The target is Cas4, a bacterial CRISPR-associated exonuclease. The site considered here is mostly helical, with some adjoining loop, and it mixes hydrophobic side chains with polar and charged ones. The binder is a nanobody of 120 residues. Every structure and every verdict on binding here comes from computation, not experiment.

Target sequence: MFTEDDFILISALQHYIYCPRQCGLIHVDDVWNENLFTVRGQILHDKVDTDTYETRGDVKTVRGLRIHSFNYGIVGRCDVVEFKRINKEGDSGFHRNDSEEVLPVEFKSGEPKEDISDKVQLCAQVLCLEEMLSTQISKGMFFYGKIRRRNPIEIDDELRNQTEQVIASVREIVSSKTVPTAEYSAKCRNCSLIDICQPKALNKRKLKNYISGLYTA

Starting nanobody: EVQLVESGGGLVQPGGSLRLSCTTSTSIFVFYAMGWYRQAPGKQRELVASITRVGLTDYADSMKGRFTISRDNARNTVFLEMNNLTTEDTAVYYCNADLTKDPDDEDEYWGQGTQVTVSS

In silico complex, binder last:
């Protein structure tokens, strides 16, 4: 069991899979990162609020749901969570909230392209929702808004195990306050975090030289 | 330049096993997510397995339990161990290296492929 002081952001999981050093630079070295303090404070004062929802047919939709897990020590936000009532047949018209199917939906821009890092983030959201709602969730959903396509993903044991391992790895980085060493190439130019990655571990002169080398080579 | 060289394909009987290798000459191998794709005649190329730079794996559903992807960063090599092969696994298998999922980044490379044929 973790306390709220031990929470790490779910977004750190994707950063870690992309580059462990970037994860460290964002989530260890950035002493000015107020987003984590804001999320922790909101958890302490806010219960999960499902009163801001839309209903269409059997489906209740909640947007921007804040989520957490004390078991895993993680915190984040779901873009959308859909709650669908289980139909009345073999379940004897069982209509309590426990009978609702819960489906986290992650909105993606661009083309239908999810990889394991996207699946890990969705799985982490599922772990939070299962704990918060005392239910089991076997599927998550990617929604590609540009083409309006839904792509379901199975939350199986292998994905759960890999997600737990990523959480542990990120926790080790954050708790040890050790930023992983850089493994750079000419391709780091296209990394959205190159400006963060170099200045803290190297001086600004080294970063300037690296960037200049990309353009003159 | 990134060159990917596959090896280990060939003819095998149903129920048999093969191990594919893909080696690259680039010293920056550790930054790439590596993968195996396959294409049977008349079909679209499909993902078989991928492995991230931090060792997370992803498999197509039909390959789970039969195929294992692994990487050896010291040798710049990715492997695909294929077990319990069936005739439906007959295809050209391609090694893939992908540096990022940034849609503006075209740093993705493919090998020329290695033929795997499963027949009695």
């Amino acid at each position: 069991m973790f306390t709220e002081d031990d929470f790490i952001l779910i977004s750190a999981l994707q950063h870690y899979i992309y580059c462990p050093r970037q994860c460290g630079l964002i989530h260890v070295d950035d002493v000015w990162n107020e987003n984590l303090f804001t999320v922790r404070g909101q958890i302490l004062h806010d219960k999960v609020d499902t009163d801001t929802y839309e209903t269409r047919g059997d489906v209740k939709t909640v947007r921007g749901l804040r989520i957490h897990s004390f078991n895993y020590g993680i915190v984040g936000r779901c873009d959308v969570v859909e709650f669908k009532r289980i139909n009345k047949e073999g379940d004897s018209g069982f209509h309590r909230n426990d009978s609702e199917e819960v489906l986290p939906v992650e909105f993606k821009s661009g083309e239908p392209k999810e990889d394991i890092s996207d699946k890990v983030q969705l799985c982490a959201q599922v772990l939070c929702l299962e704990e918060m709602l005392s239910t089991q969730i076997s599927k998550g959903m990617f929604f590609y808004g540009k083409i309006r396509r839904r792509n379901p993903i199975e939350i199986d044991d292998e994905l759960r195990n890999q997600t737990e391992q990523v959480i542990a790895s990120v926790r080790e980085i954050v708790s040890s306050k050790t930023v992983p060493t850089a493994e750079y190439s000419a391709k780091c130019r296209n990394c959205s975090l190159i400006d963060i990655c170099q200045p803290k571990a190297l001086n600004k002169r080294k970063l300037k030289n690296y960037i200049s080398g990309l353009y003159t080579a | 330049e990134v060159q990917l060289v596959e090896s280990g394909g060939g003819l095998v009987q149903p129920g048999g096993s093969l191990r594919l290798s893909c080696t690259t000459s680039t010293s920056i191998f550790v930054f790439y997510a590596m993968g195996w794709y396959r294409q049977a005649p008349g079909k679209q190329r499909e993902l078989v397995a991928s492995i991230t730079r931090v060792g997370l794996t992803d498999y197509a559903d039909s390959m789970k339990g039969r195929f294992t992807i692994s990487r050896d960063n010291a040798r710049n090599t990715v492997f695909l161990e294929m077990n319990n092969l069936t005739t439906e696994d007959t295809a050209v298998y391609y090694c893939n290296a992908d540096l990022t999922k940034d849609p503006d980044d075209e740093d993705e490379y493919w090998g020329q492929g290695t033929q795997v044929t499963v027949s009695s």

Residues are numbered sequentially along each chain, not by an antibody scheme. At the start, the nanobody's CDR2 supplies much of the interface: Val54 lies against target Tyr16, Ile17 and Pro20, and Leu56 sits among target Ile17, Ile116, Gln162 and Val166. Salt bridges join binder Asp58, Lys64 and Lys101 to target Lys119, Asp156 and Asp118, respectively. Each variant is made from the best design so far, called the template, and is compared with it.

The first variant changes Asp102 to Gly in CDR3, and it scores below the template. The aspartate has no lasting contact with Cas4, yet without it the nanobody cannot be placed with confidence. Glycine may make the loop too flexible, but no lost contact explains the result.

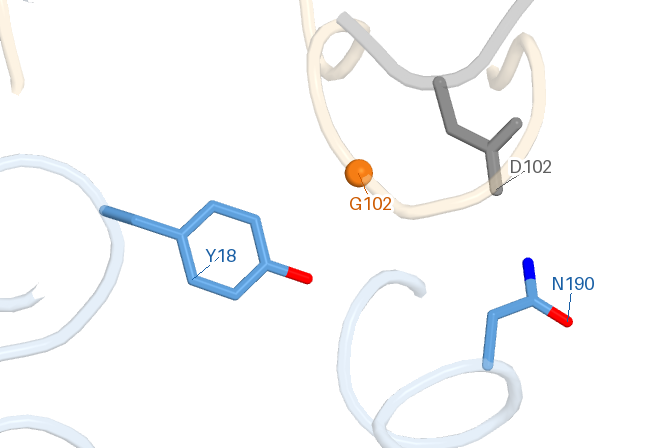
Asp102 to Gly, with the old side chain in gray, the new residue in orange and target Tyr18 and Asn190 in blue. The close-ups each come from a single predicted structure, whose polar contacts are dashed; a bond that most other predictions lack is treated as absent in the text.

Changing Tyr59 to Gly in CDR2 is predicted to be harmful. The tyrosine only grazes target Glu158, and the glycine variant has no reliable binding mode. Since so little direct contact is at stake, the ring may matter more as a support for the nanobody's own structure.

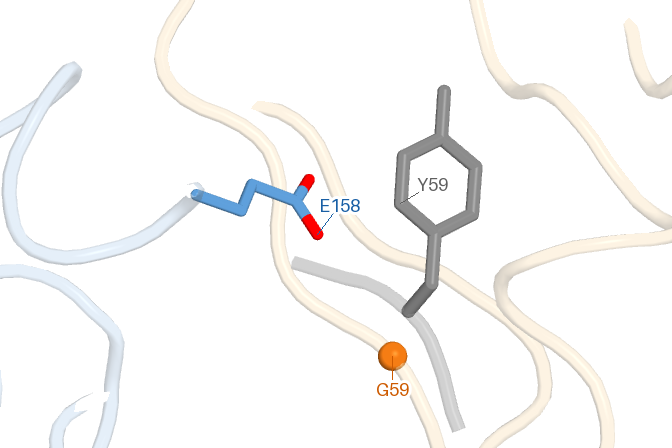
Tyr59 to Gly, shown with target Glu158.

With Leu99 to Pro in CDR3, the modelled interaction gets stronger. The leucine rests against target Lys187, whereas the proline brushes target Tyr18 and the nanobody sits differently on Cas4. Proline restricts the backbone, so the gain plausibly comes from loop shape more than from that faint contact. The Pro99 variant becomes the template.

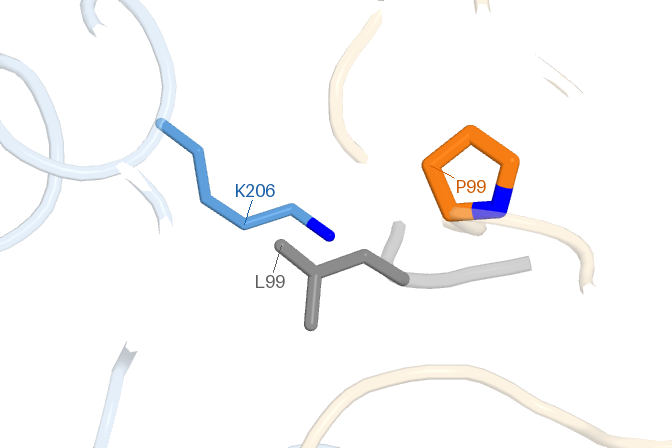
Leu99 to Pro, with the old binder laid onto the new pose and target Lys206 drawn.

The next variant combines Leu56 to Glu in CDR2 with Asp107 to Thr in CDR3, and the predicted effect is negative. Leu56 nestles among target Ile17, Ile116, Gln162 and Val166, while Asp107 has no regular partner on Cas4. After the edits, the nanobody's position is uncertain. A charge in a largely hydrophobic patch is the likelier cause, although the edits are not tested separately.

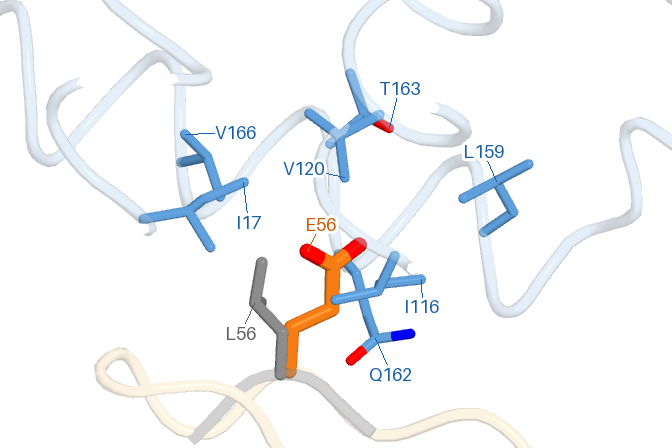
Leu56 to Glu, laid onto the earlier pose among target residues including Ile17, Ile116, Gln162 and Val166.

Asp98 to Arg, in CDR3, scores far below the template. The aspartate forms a salt bridge with target Lys113, and the arginine variant yields no convincing complex. Reversing the charge presumably trades an attraction for a repulsion from that lysine.

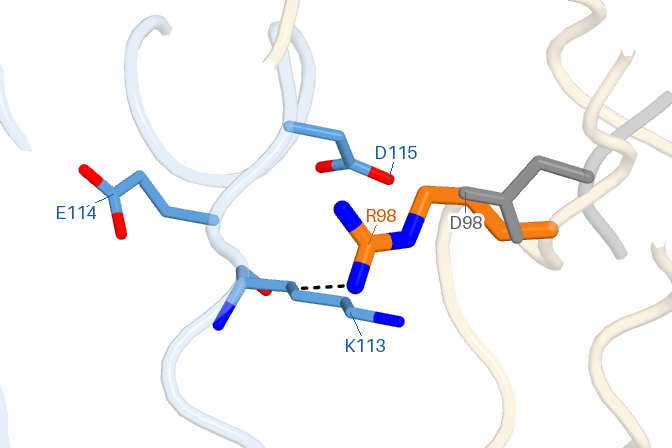
Asp98 to Arg, shown with target Lys113, Glu114 and Asp115.

In CDR1, Ser27 to Tyr is predicted to be very harmful. The serine makes only glancing contact with target Leu202, and with tyrosine the model finds no dependable placement. There may be too little room for an aromatic ring, though the contact alone does not account for so large a loss.

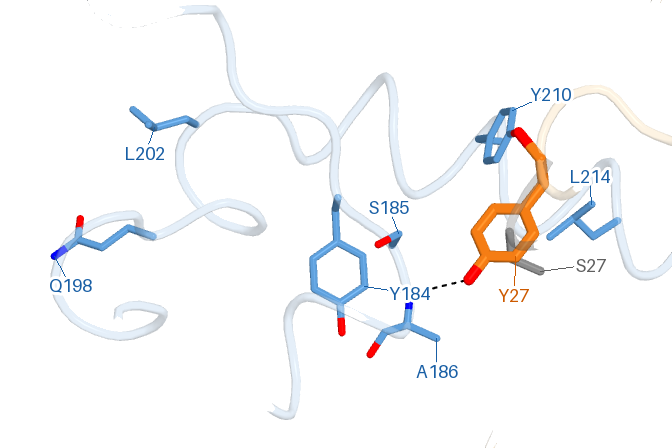
Ser27 to Tyr, with target residues including Tyr184, Ser185, Gln198 and Leu202.

When Asp58 to Trp in CDR2 is paired with Asp104 to Glu in CDR3, the modelled interaction gets much weaker. Asp58 leans on target Ile116 and forms a salt bridge with target Lys119, whereas Asp104 makes no persistent contact. The variant has no trustworthy pose. Replacing a paired charge with a bulky neutral ring looks more damaging than lengthening a free acid, but the effects cannot be separated.

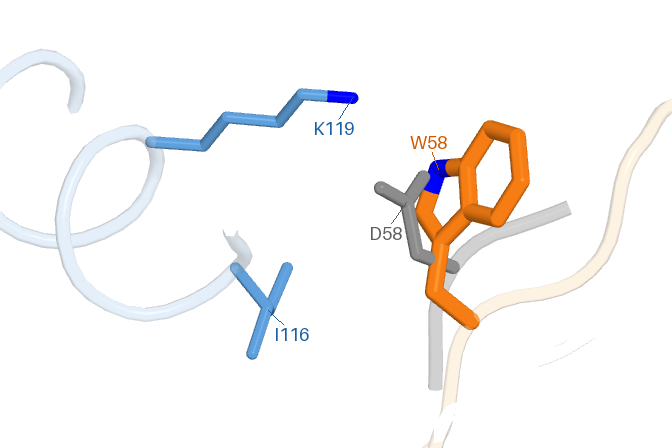
Asp58 to Trp, shown with target Ile116 and Lys119.

Leu56 to Asn, made alone, has a strongly negative predicted effect. Where leucine fits against target Ile17, Ile116, Gln162 and Val166, asparagine leaves the complex poorly defined. The two side chains are similar in shape, which suggests that a polar amide is a poor substitute for hydrocarbon here.

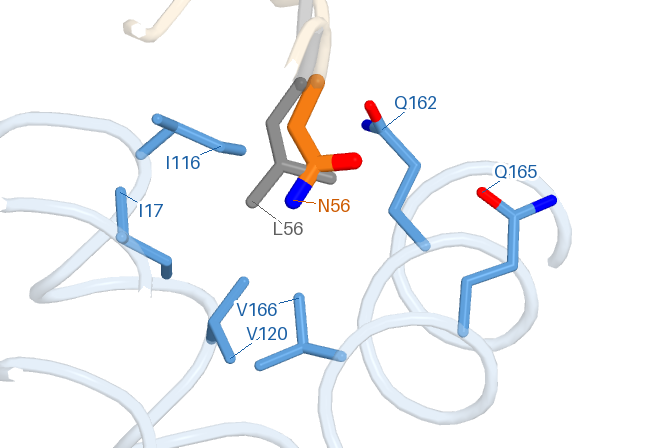
Leu56 to Asn, laid onto the earlier pose with target residues including Ile17, Ile116, Gln162 and Val166.

Trimming Val30 to Ala in CDR1 is predicted to be harmless, with no clear gain either. The valine lies against target Tyr184, while the alanine has no stable contact and the nanobody moves. That packing appears dispensable, and the template keeps its valine.

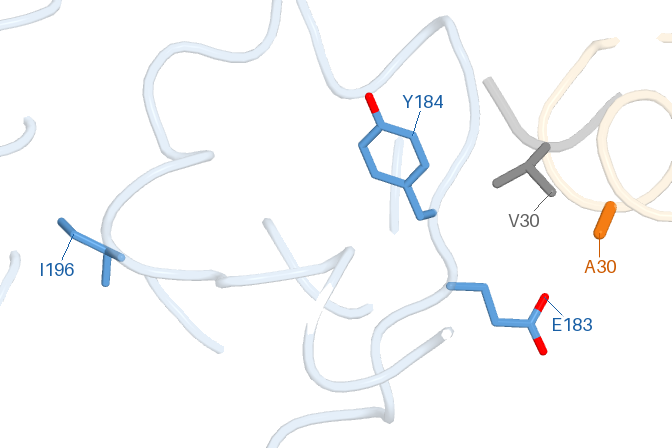
Val30 to Ala, shown with target Glu183, Tyr184 and Ile196.

The variant carrying Leu56 to Met scores far below the template. Leucine's fit among target Ile17, Ile116, Gln162 and Val166 gives way to an uncertain arrangement of the two proteins. Methionine is also hydrophobic, but it is longer, unbranched and more flexible, so this patch seems to select for shape as well as chemistry.

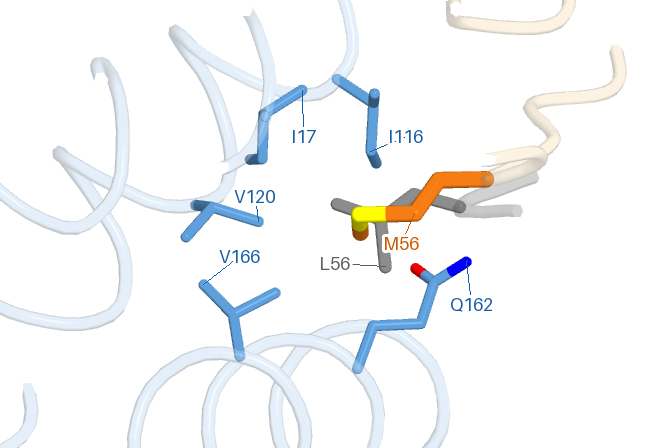
Leu56 to Met, amid target Ile17, Ile116, Val120, Gln162 and Val166.

Changing Leu56 to Ala makes the modelled interaction much weaker. The nanobody no longer settles clearly on Cas4. A lone methyl group probably cannot span the space that leucine fills between target Ile17, Ile116, Gln162 and Val166.

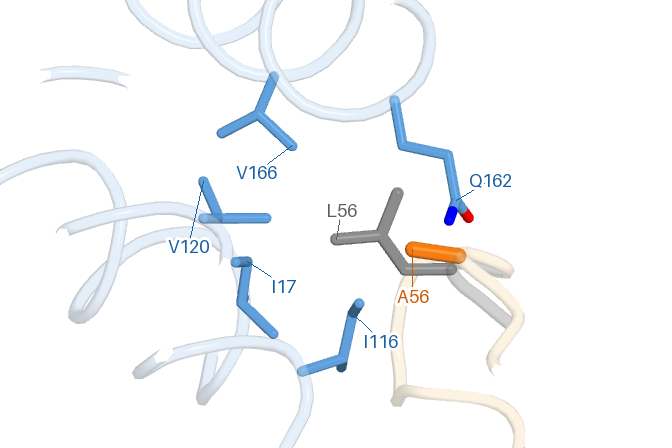
Leu56 to Ala, laid onto the earlier pose with target Ile17, Ile116, Val120, Gln162 and Val166.

For Ser27 to Ile in CDR1, the predicted effect is strongly negative. The serine just reaches target Leu202, and the isoleucine variant cannot be positioned reliably. Isoleucine and tyrosine are both larger and more hydrophobic than serine, so the loop may need a small polar residue here.

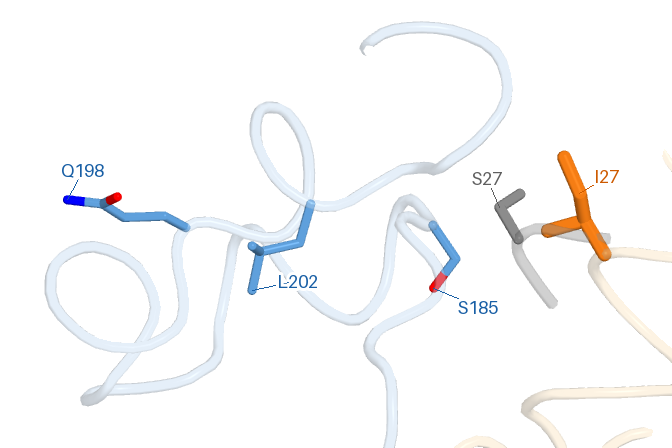
Ser27 to Ile, shown with target Ser185, Gln198 and Leu202.

A variant joining Phe29 to Asp in CDR1 with Pro103 to Trp in CDR3 scores far above the template. Neither original residue holds a contact with Cas4, and neither does the new Asp29. Trp103, however, lies against target Lys113 and makes a backbone hydrogen bond with it. A broad indole ring is a good partner for the long hydrocarbon stem of a lysine.

The nanobody also repositions. Its Tyr32 now presses against target Ile17 and Tyr18 and hydrogen bonds to target Asp115, while its Asp98 loses the salt bridge to target Lys113. The contacts draw attention to Trp103, but Asp29 could help by reshaping CDR1, so the credit belongs to the pair. Both edits enter the template.

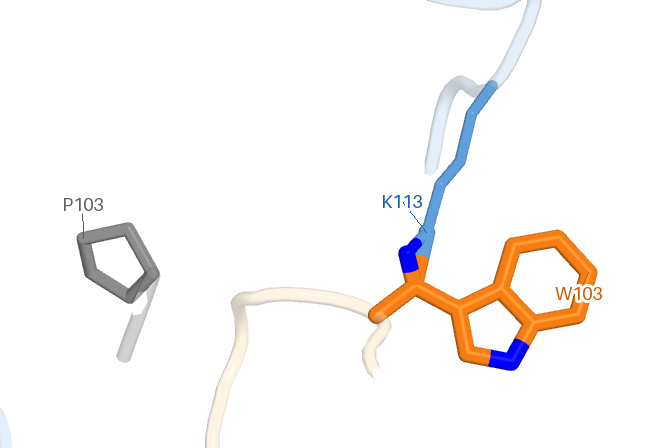
Pro103 to Trp, with the old binder laid onto the new pose and target Lys113 drawn.

On this template, Leu56 to Val is predicted to be very harmful. Valine keeps the contact with target Ile116 but loses those with target Ile17, Gln162 and Val166. It is one carbon shorter and branches closer to the backbone, so it apparently reaches only one side of the patch.

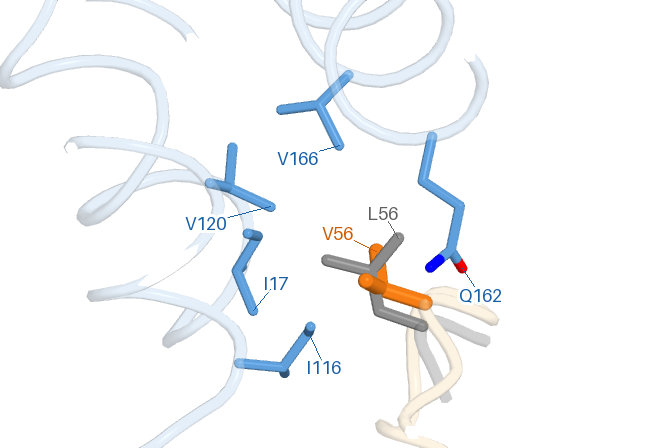
Leu56 to Val, amid target Ile17, Ile116, Val120, Gln162 and Val166.

Val30 to His in CDR1 scores about level with the template. In the current pose the valine rests on target Ser185, and histidine does the same. A salt bridge appears between binder Asp107 and target Arg189, which shows that an added contact need not bring a net gain. The edit is not carried forward.

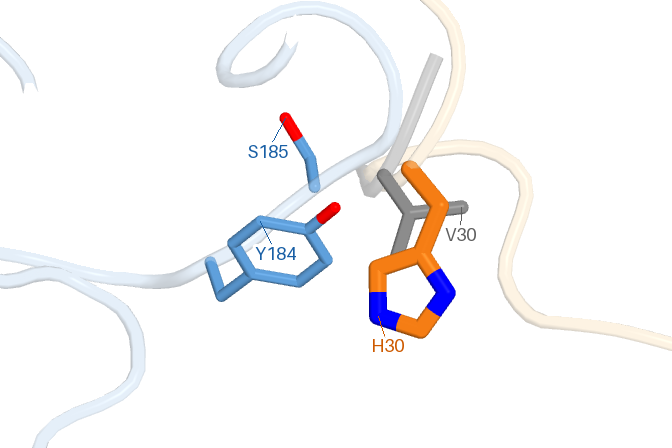
Val30 to His, shown with target Tyr184 and Ser185.

Asp98 to Arg is tried again on the current template, and the modelled interaction gets stronger. Here the aspartate has no steady partner, while arginine forms a salt bridge with target Asp115. Earlier, the same edit removed a bridge to target Lys113 and scored far below its template. That bridge disappeared when Asp29 and Trp103 came in, so the edit now seems to have little to lose and an acid to pair with. A rejected edit can therefore be worth retesting after the pose changes. Arg98 is kept.

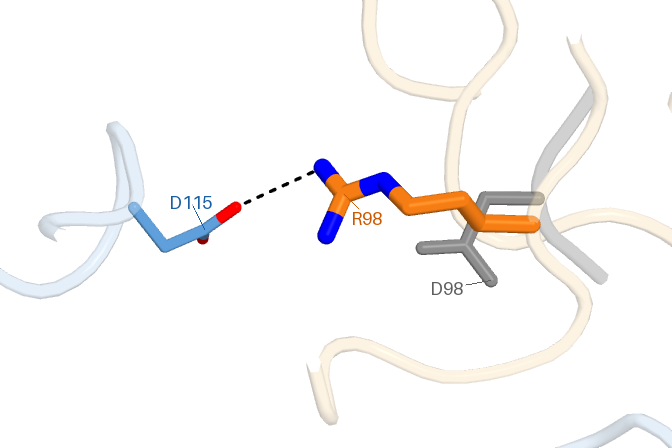
Asp98 to Arg, shown with target Asp115.

The best design overall carries Phe29 to Asp, Asp98 to Arg, Leu99 to Pro and Pro103 to Trp. It scores far above the starting nanobody, and its interface is predicted with confidence.

Final nanobody: EVQLVESGGGLVQPGGSLRLSCTTSTSIDVFYAMGWYRQAPGKQRELVASITRVGLTDYADSMKGRFTISRDNARNTVFLEMNNLTTEDTAVYYCNARPTKDWDDEDEYWGQGTQVTVSS

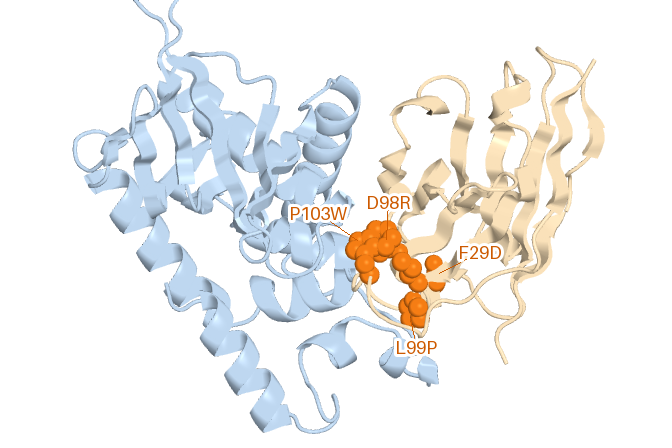
The final complex, with Cas4 in pale blue, the nanobody in pale orange and the side chains that differ from the start as orange spheres.

Against this site on Cas4, the predictions favor a hydrophobic anchor in CDR2 surrounded by matched polar groups. Binder Leu56 is the clearest requirement, fitting target Ile17, Ile116, Gln162 and Val166, and every variant that replaces it scores lower. Beside it, Val54 covers target Tyr16, Ile17 and Pro20, Thr57 hydrogen bonds to target Gln162, and Asp58 and framework Lys64 pair with target Lys119 and Asp156. The case for these neighbors rests mainly on their modelled contacts, since none is edited alone.

In CDR3, the predictions favor proline at 99, tryptophan at 103 against target Lys113 (introduced together with Asp29 in CDR1) and, in the resulting pose, arginine at 98 facing target Asp115. Binder Lys101 adds a salt bridge to target Asp118 and a hydrogen bond to target Ser117, while binder Tyr32 offers a ring to target Ile17 and Tyr18 and a hydrogen bond to target Asp115. Binder position 30 tolerates both alanine and histidine. The changes to avoid in the nanobody are a smaller, polar or differently shaped residue at 56, a bulky hydrophobic one at 27, glycine at 59 or 102, and probably the replacement of an acid while it is still paired with a target lysine.